The target is an addiction module toxin of the RelE family, from the Patescibacteria group; the sequence used may be a single domain of the protein. Its site is a patch of strands and loops, edged by a helix, that mixes aromatic and charged side chains. The binder is a 124-residue nanobody, numbered sequentially rather than by an antibody scheme. Every structure and binding effect described here is computed, not measured.

Target sequence: MYHKHYTKRFQKSFKKVIRSGKIKREEVEFVINILASGDKLAPNYQDHPLHGRFDGFRECHVKGDLLLMYYIKNQELVLVLFDIGTHSELF

Starting nanobody: QVQLQESGGGLVQAGGSLRLSCAASGRGSNFNTMGWFRQAPGKEREFVAAVILEINDTYYADSVKGRFTISRDNAKNTVFLQMNSLKPEDTAVYYCAGSKGYSINKYESKFGYWGKGTQVTVSS

Modelled complex:
């Protein structure tokens, strides 16, 4: 089980995404809670590692074109929630 | 045109403290990650500490965890390394390093920008 760290960057993007009406807070938290438990996401979330300047990060598809970007500090048992948004917003 | 300048090195007795500074300047010095590596004579350069600047997330080598603290100046492209409880085995040239990526891996190959280094010598 991982402690959840909601970064300021994530929090700002999260507020924008929720205000847009594209997704409900509960839908995002559902995915986050699965990740924090250490369980695998179902294949439809397309959870995978990132490369290049985000080497060591992961992303998953929460709903539609909305991506959750995160990484895990295994020794500290922390799930770091880095950002959320569409591909063009994140990359 | 990007420059990283270390300062604060010197000679200190075991158990003492030093604070290193690294200032990033020049066009293109907007790094996402900054950190410190060190190299003792006859050894390979090794990771010491790093910070992802925007979110202030820090990483440490096991050998320095609890003794060293990396931090940054909110107003400047400057990072610091507070080194406490220094040991003779901490003797090395300390290098400031920068990355345009979010380098949460501790490998020096993930850092593309380097300072000239500052000598830290810890006497027993």
């Amino acid at each position: 089980m991982y402690h959840k760290h909601y970064t300021k960057r994530f929090q700002k993007s999260f507020k924008k995404v929720i205000r847009s009406g594209k997704i409900k807070r509960e839908e995002v938290e559902f995915v986050i809670n699965i990740l924090a438990s250490g369980d695998k996401l179902a294949p439809n979330y397309q959870d995978h590692p990132l490369h290049g300047r985000f080497d060591g990060f992961r992303e998953c598809h929460v709903k539609g074109d909305l991506l959750l970007m995160y990484y895990i500090k295994n020794q500290e048992l922390v799930l770091v929630l880095f950002d959320i948004g569409t591909h063009s917003e994140l990359f | 045109q990007v420059q990283l300048q270390e300062s604060g090195g010197g000679l200190v007795q075991a158990g003492g403290s030093l604070r290193l500074s690294c200032a990033a300047s020049g066009r293109g010095s907007n790094f996402n990650t900054m950190g410190w590596f060190r190299q003792a004579p006859g050894k390979e350069r090794e990771f010491v500490a790093a910070v992802i600047l925007e979110i202030n997330d820090t990483y440490y080598a096991d050998s320095v965890k609890g003794r060293f603290t990396i931090s940054r100046d909110n107003a400047k492209n400057t990072v610091f390394l507070q080194m406490n409880s220094l040991k003779p085995e901490d003797t090395a040239v300390y290098y400031c390093a920068g990355s345009k990526g979010y380098s949460i891996n501790k490998y020096e190959s993930k850092f593309g920008y380097w300072g000239k280094g500052t000598q830290v010598t810890v006497s027993s």

In the starting model, the nanobody's CDR2 lies against target Thr7, Arg9, Tyr71, Lys73 and Phe82. CDR3 covers target Arg53 to Phe57 and shares some of CDR2's partners, while framework Lys65 hydrogen-bonds to target Gln75. All mutations are in the nanobody, and each round is made on the parent sequence, meaning the best design so far.

The first round is p.Tyr59Phe/p.Gly101Glu. Tyr59, in CDR2, rests against target Lys73, and Gly101, in CDR3, only grazes target Arg53. The prediction flags a large gain in affinity, and this variant becomes the parent. Phe59 now contacts target Tyr71 as well as Lys73, Glu101 lies along Arg53, and the binder's Lys65 finds a salt bridge to target Glu76. Extra aromatic packing and an acid beside an arginine could both contribute.

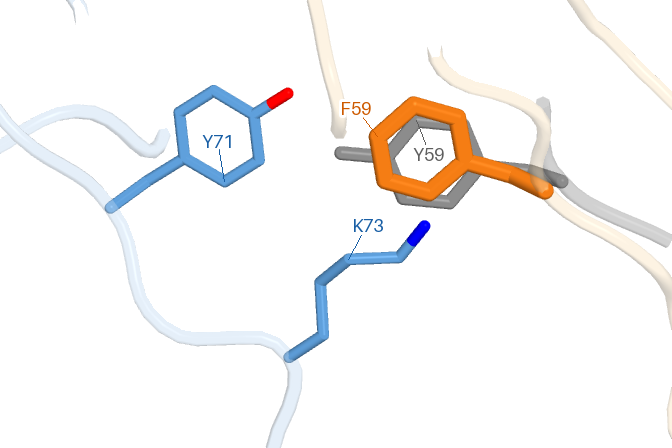
The p.Tyr59Phe mutation beside target Tyr71 and Lys73, with the old side chain in gray, the new one in orange and target residues in blue. The close-ups each come from a single predicted structure, whose polar contacts are dashed; some don't hold up in repeat predictions, and the text doesn't count them.

Next comes p.Glu54Asp/p.Asp57Thr, both in CDR2. Glu54 forms a salt bridge with target Arg9; Asp57 forms one with target Lys73 and hydrogen-bonds to target Tyr71. Basically, the pair pushes predicted binding downward, so the parent stays. Asp54 keeps its bridge and Thr57 keeps the hydrogen bond, which leaves the lost charge pairing with Lys73 as the likeliest cost.

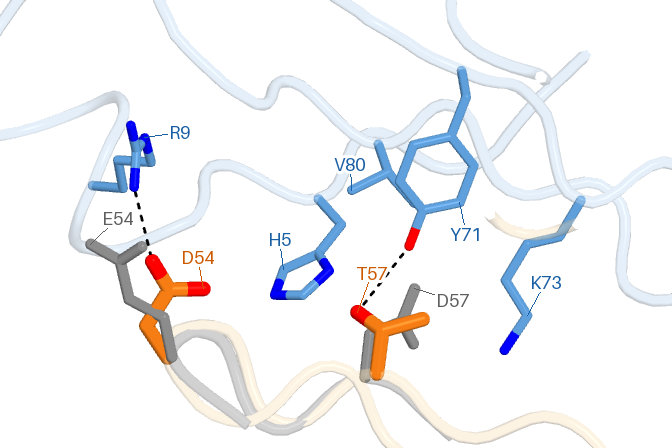
The p.Glu54Asp/p.Asp57Thr mutations among target His5, Arg9, Tyr71, Lys73 and Val80.

The p.Tyr102Arg/p.Ser103Thr round moves to CDR3. Tyr102 sits against target Phe54, Phe57 and Phe82, hydrogen-bonds to Arg9 and pairs its backbone with that of Arg53. Ser103 just brushes target Arg53 and Asp55. From what the model says, binding likely diminishes sharply, and the variant is dropped. No reliable complex emerges to inspect, but an arginine seems ill suited to a cluster of phenylalanines flanked by two other arginines.

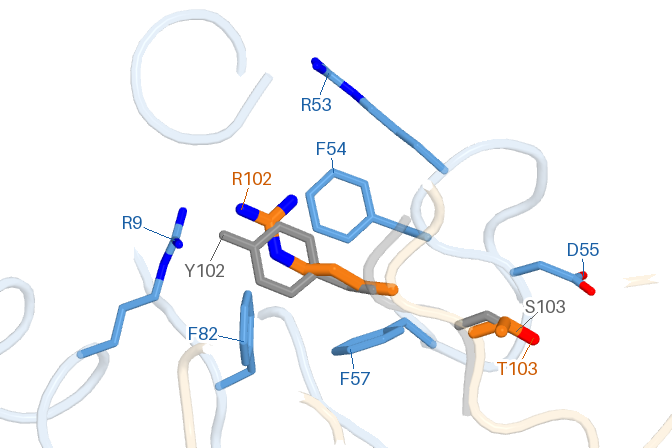
The p.Tyr102Arg/p.Ser103Thr mutations with target Arg9, Arg53, Phe54, Asp55, Phe57 and Phe82.

In p.Phe59Trp/p.Glu101Asp/p.Asn105Arg, the outgoing Phe59 touches target Tyr71 and Lys73, Glu101 touches Arg53, and CDR3's Asn105 hydrogen-bonds to target Asp55. The calculation places the trio above the parent sequence, and all three are carried forward. Trp59 meets the same partners with a larger ring, Asp101 makes a salt bridge with Arg53, and Arg105 makes one with Asp55. Better charge pairing is a plausible explanation, though the three contributions cannot be separated.

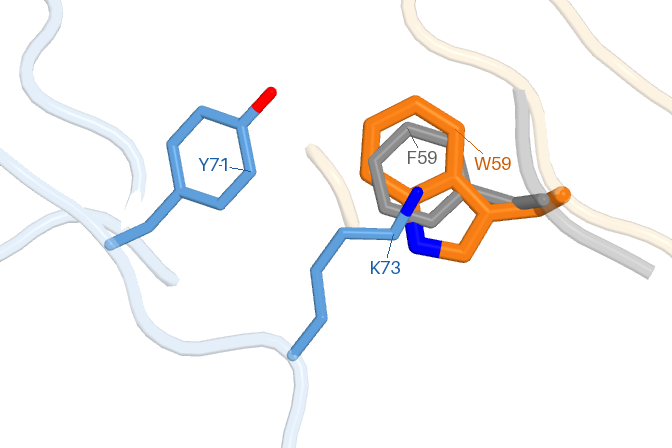
The p.Phe59Trp mutation next to target Tyr71 and Lys73.

Then p.Asp57Glu/p.Ile104Leu/p.Arg105Trp alters both loops. Asp57 holds target Tyr71 and Lys73, and Arg105 bridges to target Asp55. Ile104 nestles against target Gly56, Phe57 and Tyr71, with a backbone hydrogen bond to Asp55. This set is predicted to underperform the parent badly and is set aside. Glu57 keeps the Lys73 bridge but hydrogen-bonds to target His5 instead of Tyr71. Leu104 loses Gly56 and the backbone bond, Trp105 cannot form a salt bridge, and the binder's Ser103 loses its bonds to the target backbone. CDR3 appears to have loosened its grip.

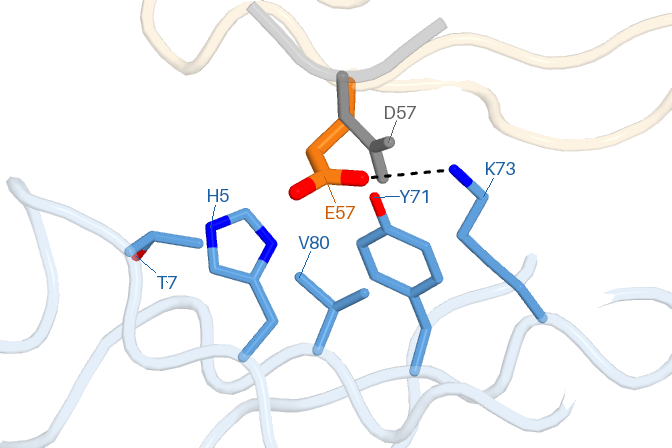
The p.Asp57Glu mutation amid target His5, Thr7, Tyr71, Lys73 and Val80.

The following round is p.Asp57Glu/p.Asp101Asn/p.Ser103Gly. The two aspartates pair with target Lys73 and Arg53 respectively, and Ser103 hydrogen-bonds to the backbone of target Arg53 and Asp55. The modelled variant associates far less readily than the parent, which is retained. Its placement is too uncertain to read contacts from. Neutralizing position 101 and making the loop more flexible with glycine could both hurt, as could the longer acid at 57.

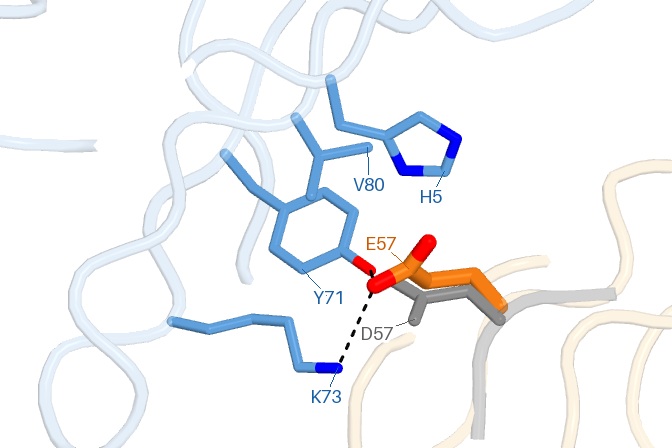
The p.Asp57Glu mutation with target His5, Tyr71, Lys73 and Val80.

With p.Asp101Leu/p.Ser103Arg, the residues replaced are again the acid paired with target Arg53 and the serine bonded to the target backbone. The model flags a large affinity loss, and neither is kept. Leu101 touches Arg53 without a salt bridge. Arg103 reaches over to target Phe57, Tyr71 and the backbone of Ile72, while the binder's Ile104 loses its hold on target Asp55, Gly56 and Phe57. The long arginine seems to make its contacts at its neighbor's expense.

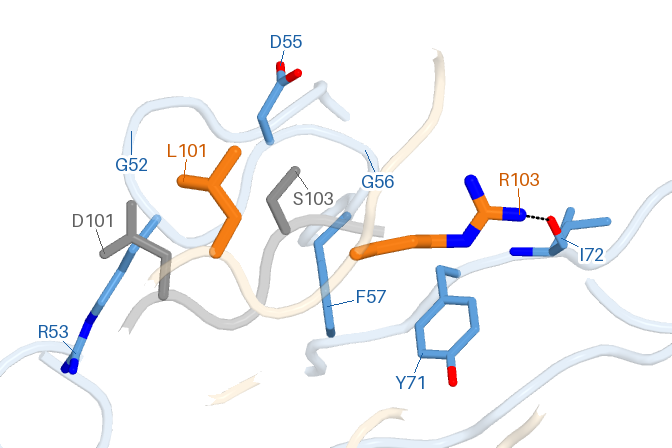
The p.Asp101Leu/p.Ser103Arg mutations with target residues including Arg53, Asp55, Phe57, Tyr71 and Ile72.

In p.Ile52Tyr/p.Asp101Ile, CDR2's Ile52 starts at the fringe of target Phe57 and Tyr71, and Asp101 starts in its bridge to Arg53. These mutations drive predicted binding steeply downward, leaving the parent in place. Tyr52 does settle against both rings, but Ile101 offers no charge, and the hydrogen bonds from binder Tyr102 to Arg9 and from Ser103 to the target backbone disappear. The added packing apparently cannot repay the polar losses.

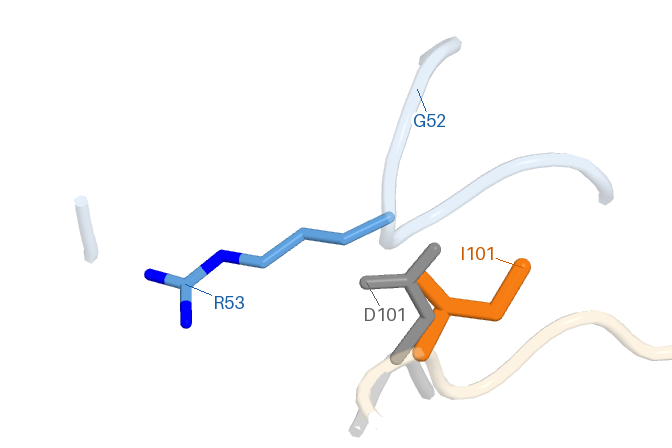
The p.Asp101Ile mutation near target Gly52 and Arg53.

The p.Lys100Tyr/p.Lys106Phe round changes two CDR3 lysines. Lys100 has a backbone hydrogen bond with target Arg53, and Lys106 has no lasting contact with the target. According to the model, binding is likely enhanced, and this becomes the parent. Tyr100 only skims Arg53 and Phe106 makes no stable contact; elsewhere, binder Arg105 gains target Gly56 and Ser103 loses its bond to Asp55. The contacts do not explain the gain. Less positive charge near Arg53, or a steadier loop, is only a guess.

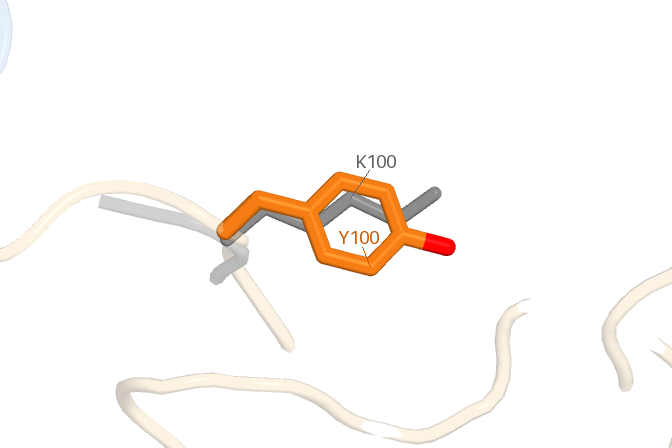
The p.Lys100Tyr mutation, with no target residue close enough to be drawn.

Next is p.Ile55Val/p.Asp101Ala. Ile55, in CDR2, leans on target Thr7 and Phe82, while Asp101 pairs with Arg53. The prediction puts this variant far below the parent, and it goes no further. Val55 keeps both partners and Ala101 still touches Arg53, so the missing salt bridge is the most visible loss. That fits the earlier neutral replacements of Asp101, although the smaller valine may contribute.

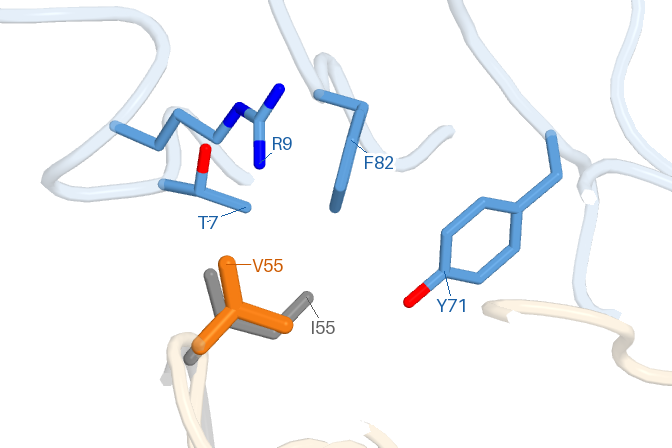
The p.Ile55Val mutation with target Thr7, Arg9, Tyr71 and Phe82.

The p.Glu54Gly/p.Lys110Glu round involves two salt bridges, Glu54 to target Arg9 and CDR3's Lys110 to target Asp55. In the model it falls well short of the parent and is discarded. Gly54 has no steady partner, and Glu110 puts a negative charge close to Asp55. Two attractions are gone and a probable repulsion is added.

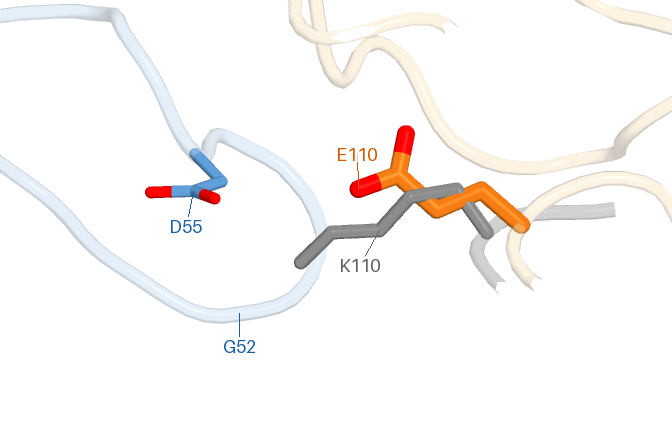
The p.Lys110Glu mutation near target Gly52 and Asp55.

For p.Ile55Phe/p.Arg105Lys, Ile55 begins against target Thr7 and Phe82, and Arg105 against target Asp55 and Gly56, with a salt bridge to the aspartate. The variant is expected to associate less readily, so the parent stands. Phe55 extends to target Arg9, against which the binder's Glu54 no longer packs. Lys105 keeps both neighbors but not the bridge, suggesting that arginine's reach and geometry matter along with its charge.

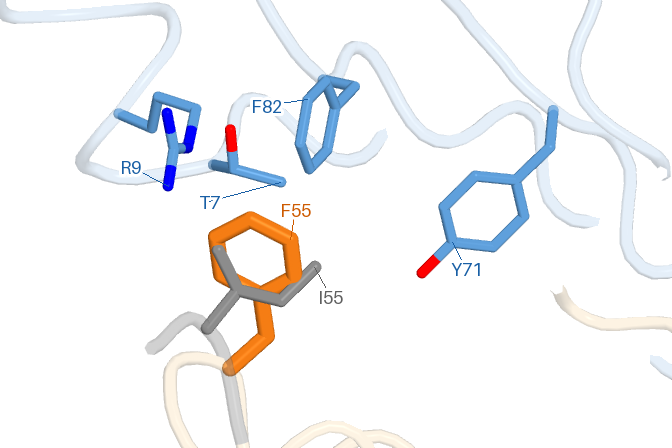
The p.Ile55Phe mutation beside target Thr7, Arg9, Tyr71 and Phe82.

The p.Ile55Met/p.Ile104Glu round replaces two isoleucines, one on target Thr7 and Phe82, the other on target Gly56, Phe57 and Tyr71. The computed result is a large loss of affinity, and the pair is rejected. The model cannot place this binder with confidence. Glutamate at 104 is the natural suspect, since it would bring an acid onto an aromatic surface next to target Asp55.

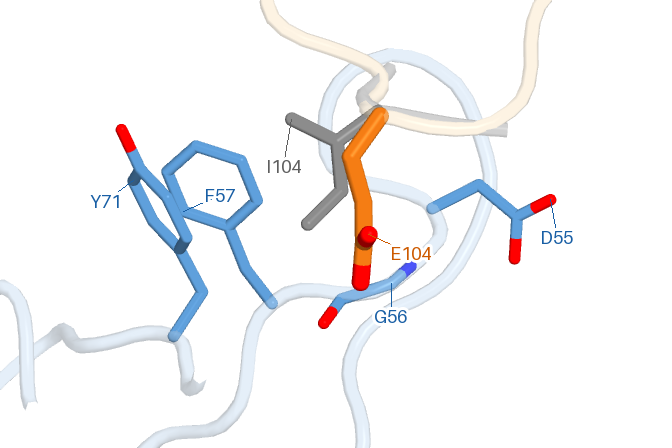
The p.Ile104Glu mutation with target Asp55, Gly56, Phe57 and Tyr71.

In p.Tyr102Thr/p.Ile104Pro, both outgoing residues cover target aromatics, with Tyr102 also bonded to Arg9 and Ile104 to the backbone of target Asp55. Together they move predicted binding downward, and the parent is unchanged. Thr102 and Pro104 keep the same packing partners, but both those hydrogen bonds vanish; threonine is short, and proline has no amide hydrogen to donate. Preserved packing may be why the loss is not larger.

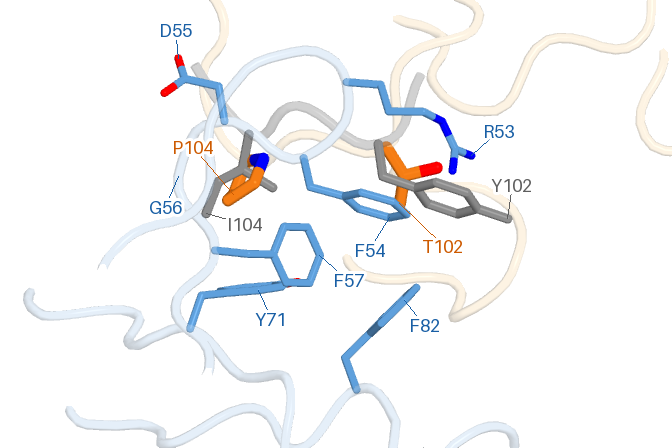
The p.Tyr102Thr/p.Ile104Pro mutations against target Arg53 to Phe57, Tyr71 and Phe82.

Then comes p.Asp57Phe/p.Tyr100Trp. Asp57 engages target Tyr71 and Lys73, whereas Tyr100 makes only glancing contact with Arg53. The model suggests binding is greatly diminished, and neither mutation is adopted. There is no trustworthy docked structure, but a phenylalanine side chain can supply neither the aspartate's hydrogen bond nor its salt bridge. The tryptophan's part is unknown.

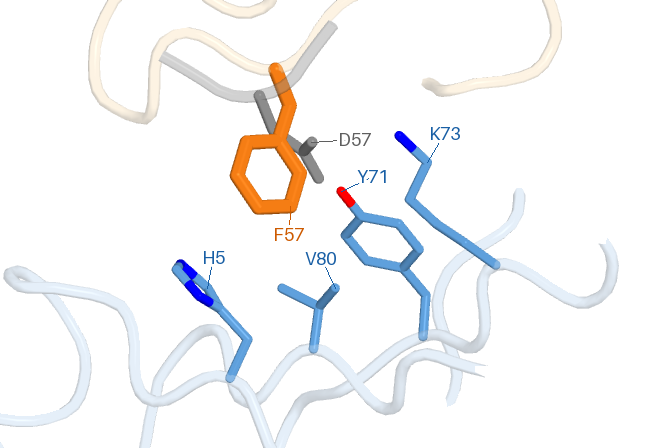
The p.Asp57Phe mutation with target His5, Tyr71, Lys73 and Val80.

The p.Ile55Val/p.Trp59Tyr/p.Ile104Thr round changes three packing residues: Ile55 on target Thr7 and Phe82, Trp59 on Tyr71 and Lys73, and Ile104 on target Gly56, Phe57 and Tyr71. The calculation ranks it far below the parent, so it is not taken up. Val55 keeps its partners, but Tyr59 misses Tyr71, as it did in the starting design, and Thr104 loses Gly56. Smaller side chains probably leave the hydrophobic surface less well covered.

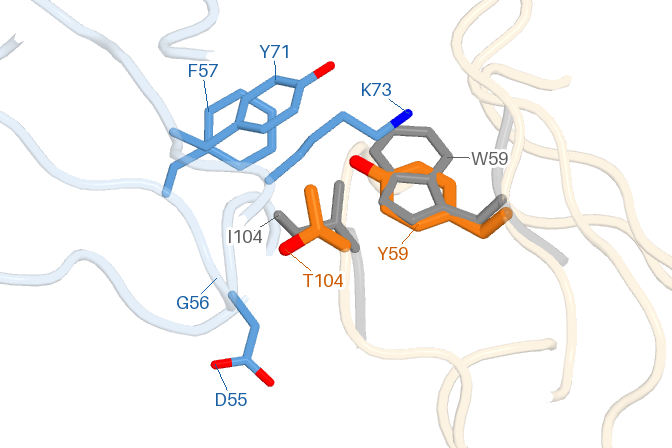
The p.Trp59Tyr/p.Ile104Thr mutations with target Asp55, Gly56, Phe57, Tyr71 and Lys73.

The best design overall is the one from the ninth round, which differs from the start by p.Tyr59Trp/p.Lys100Tyr/p.Gly101Asp/p.Asn105Arg/p.Lys106Phe. It is predicted to bind far better than the starting nanobody, with a confidently modelled interface.

Final sequence: QVQLQESGGGLVQAGGSLRLSCAASGRGSNFNTMGWFRQAPGKEREFVAAVILEINDTWYADSVKGRFTISRDNAKNTVFLQMNSLKPEDTAVYYCAGSYDYSIRFYESKFGYWGKGTQVTVSS

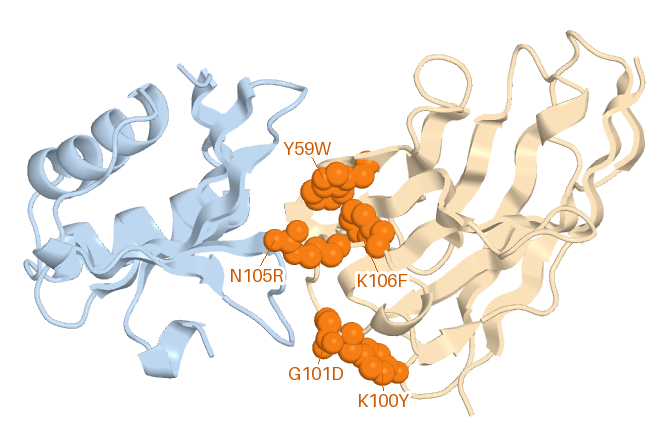
The whole final complex, with the target in pale blue, the binder in pale orange and the side chains that differ from the start as orange spheres.

Because every round changes several residues, the preferences at individual positions remain inferences. The predictions favor a binder that covers the target's aromatic residues and answers each surrounding charge. For the aromatics, that means Tyr102 on target Phe54, Phe57 and Phe82, isoleucines at 55 and 104, and tryptophan or phenylalanine at 59 over target Tyr71 and Lys73. For the charges, it means an acid at 54 for target Arg9, aspartate at 57 for Lys73, an acid at 101 for Arg53, and Arg105 with Lys110 for target Asp55. Ser103 and its neighbors hold CDR3 to the target backbone, and aromatics at 100 and 106 are favored as a pair, for unclear reasons.

The predictions disfavor neutralizing or reversing those charges, putting charged side chains at 102 or 104, shrinking the packing residues, and accepting new contacts at the cost of CDR3's backbone hydrogen bonds.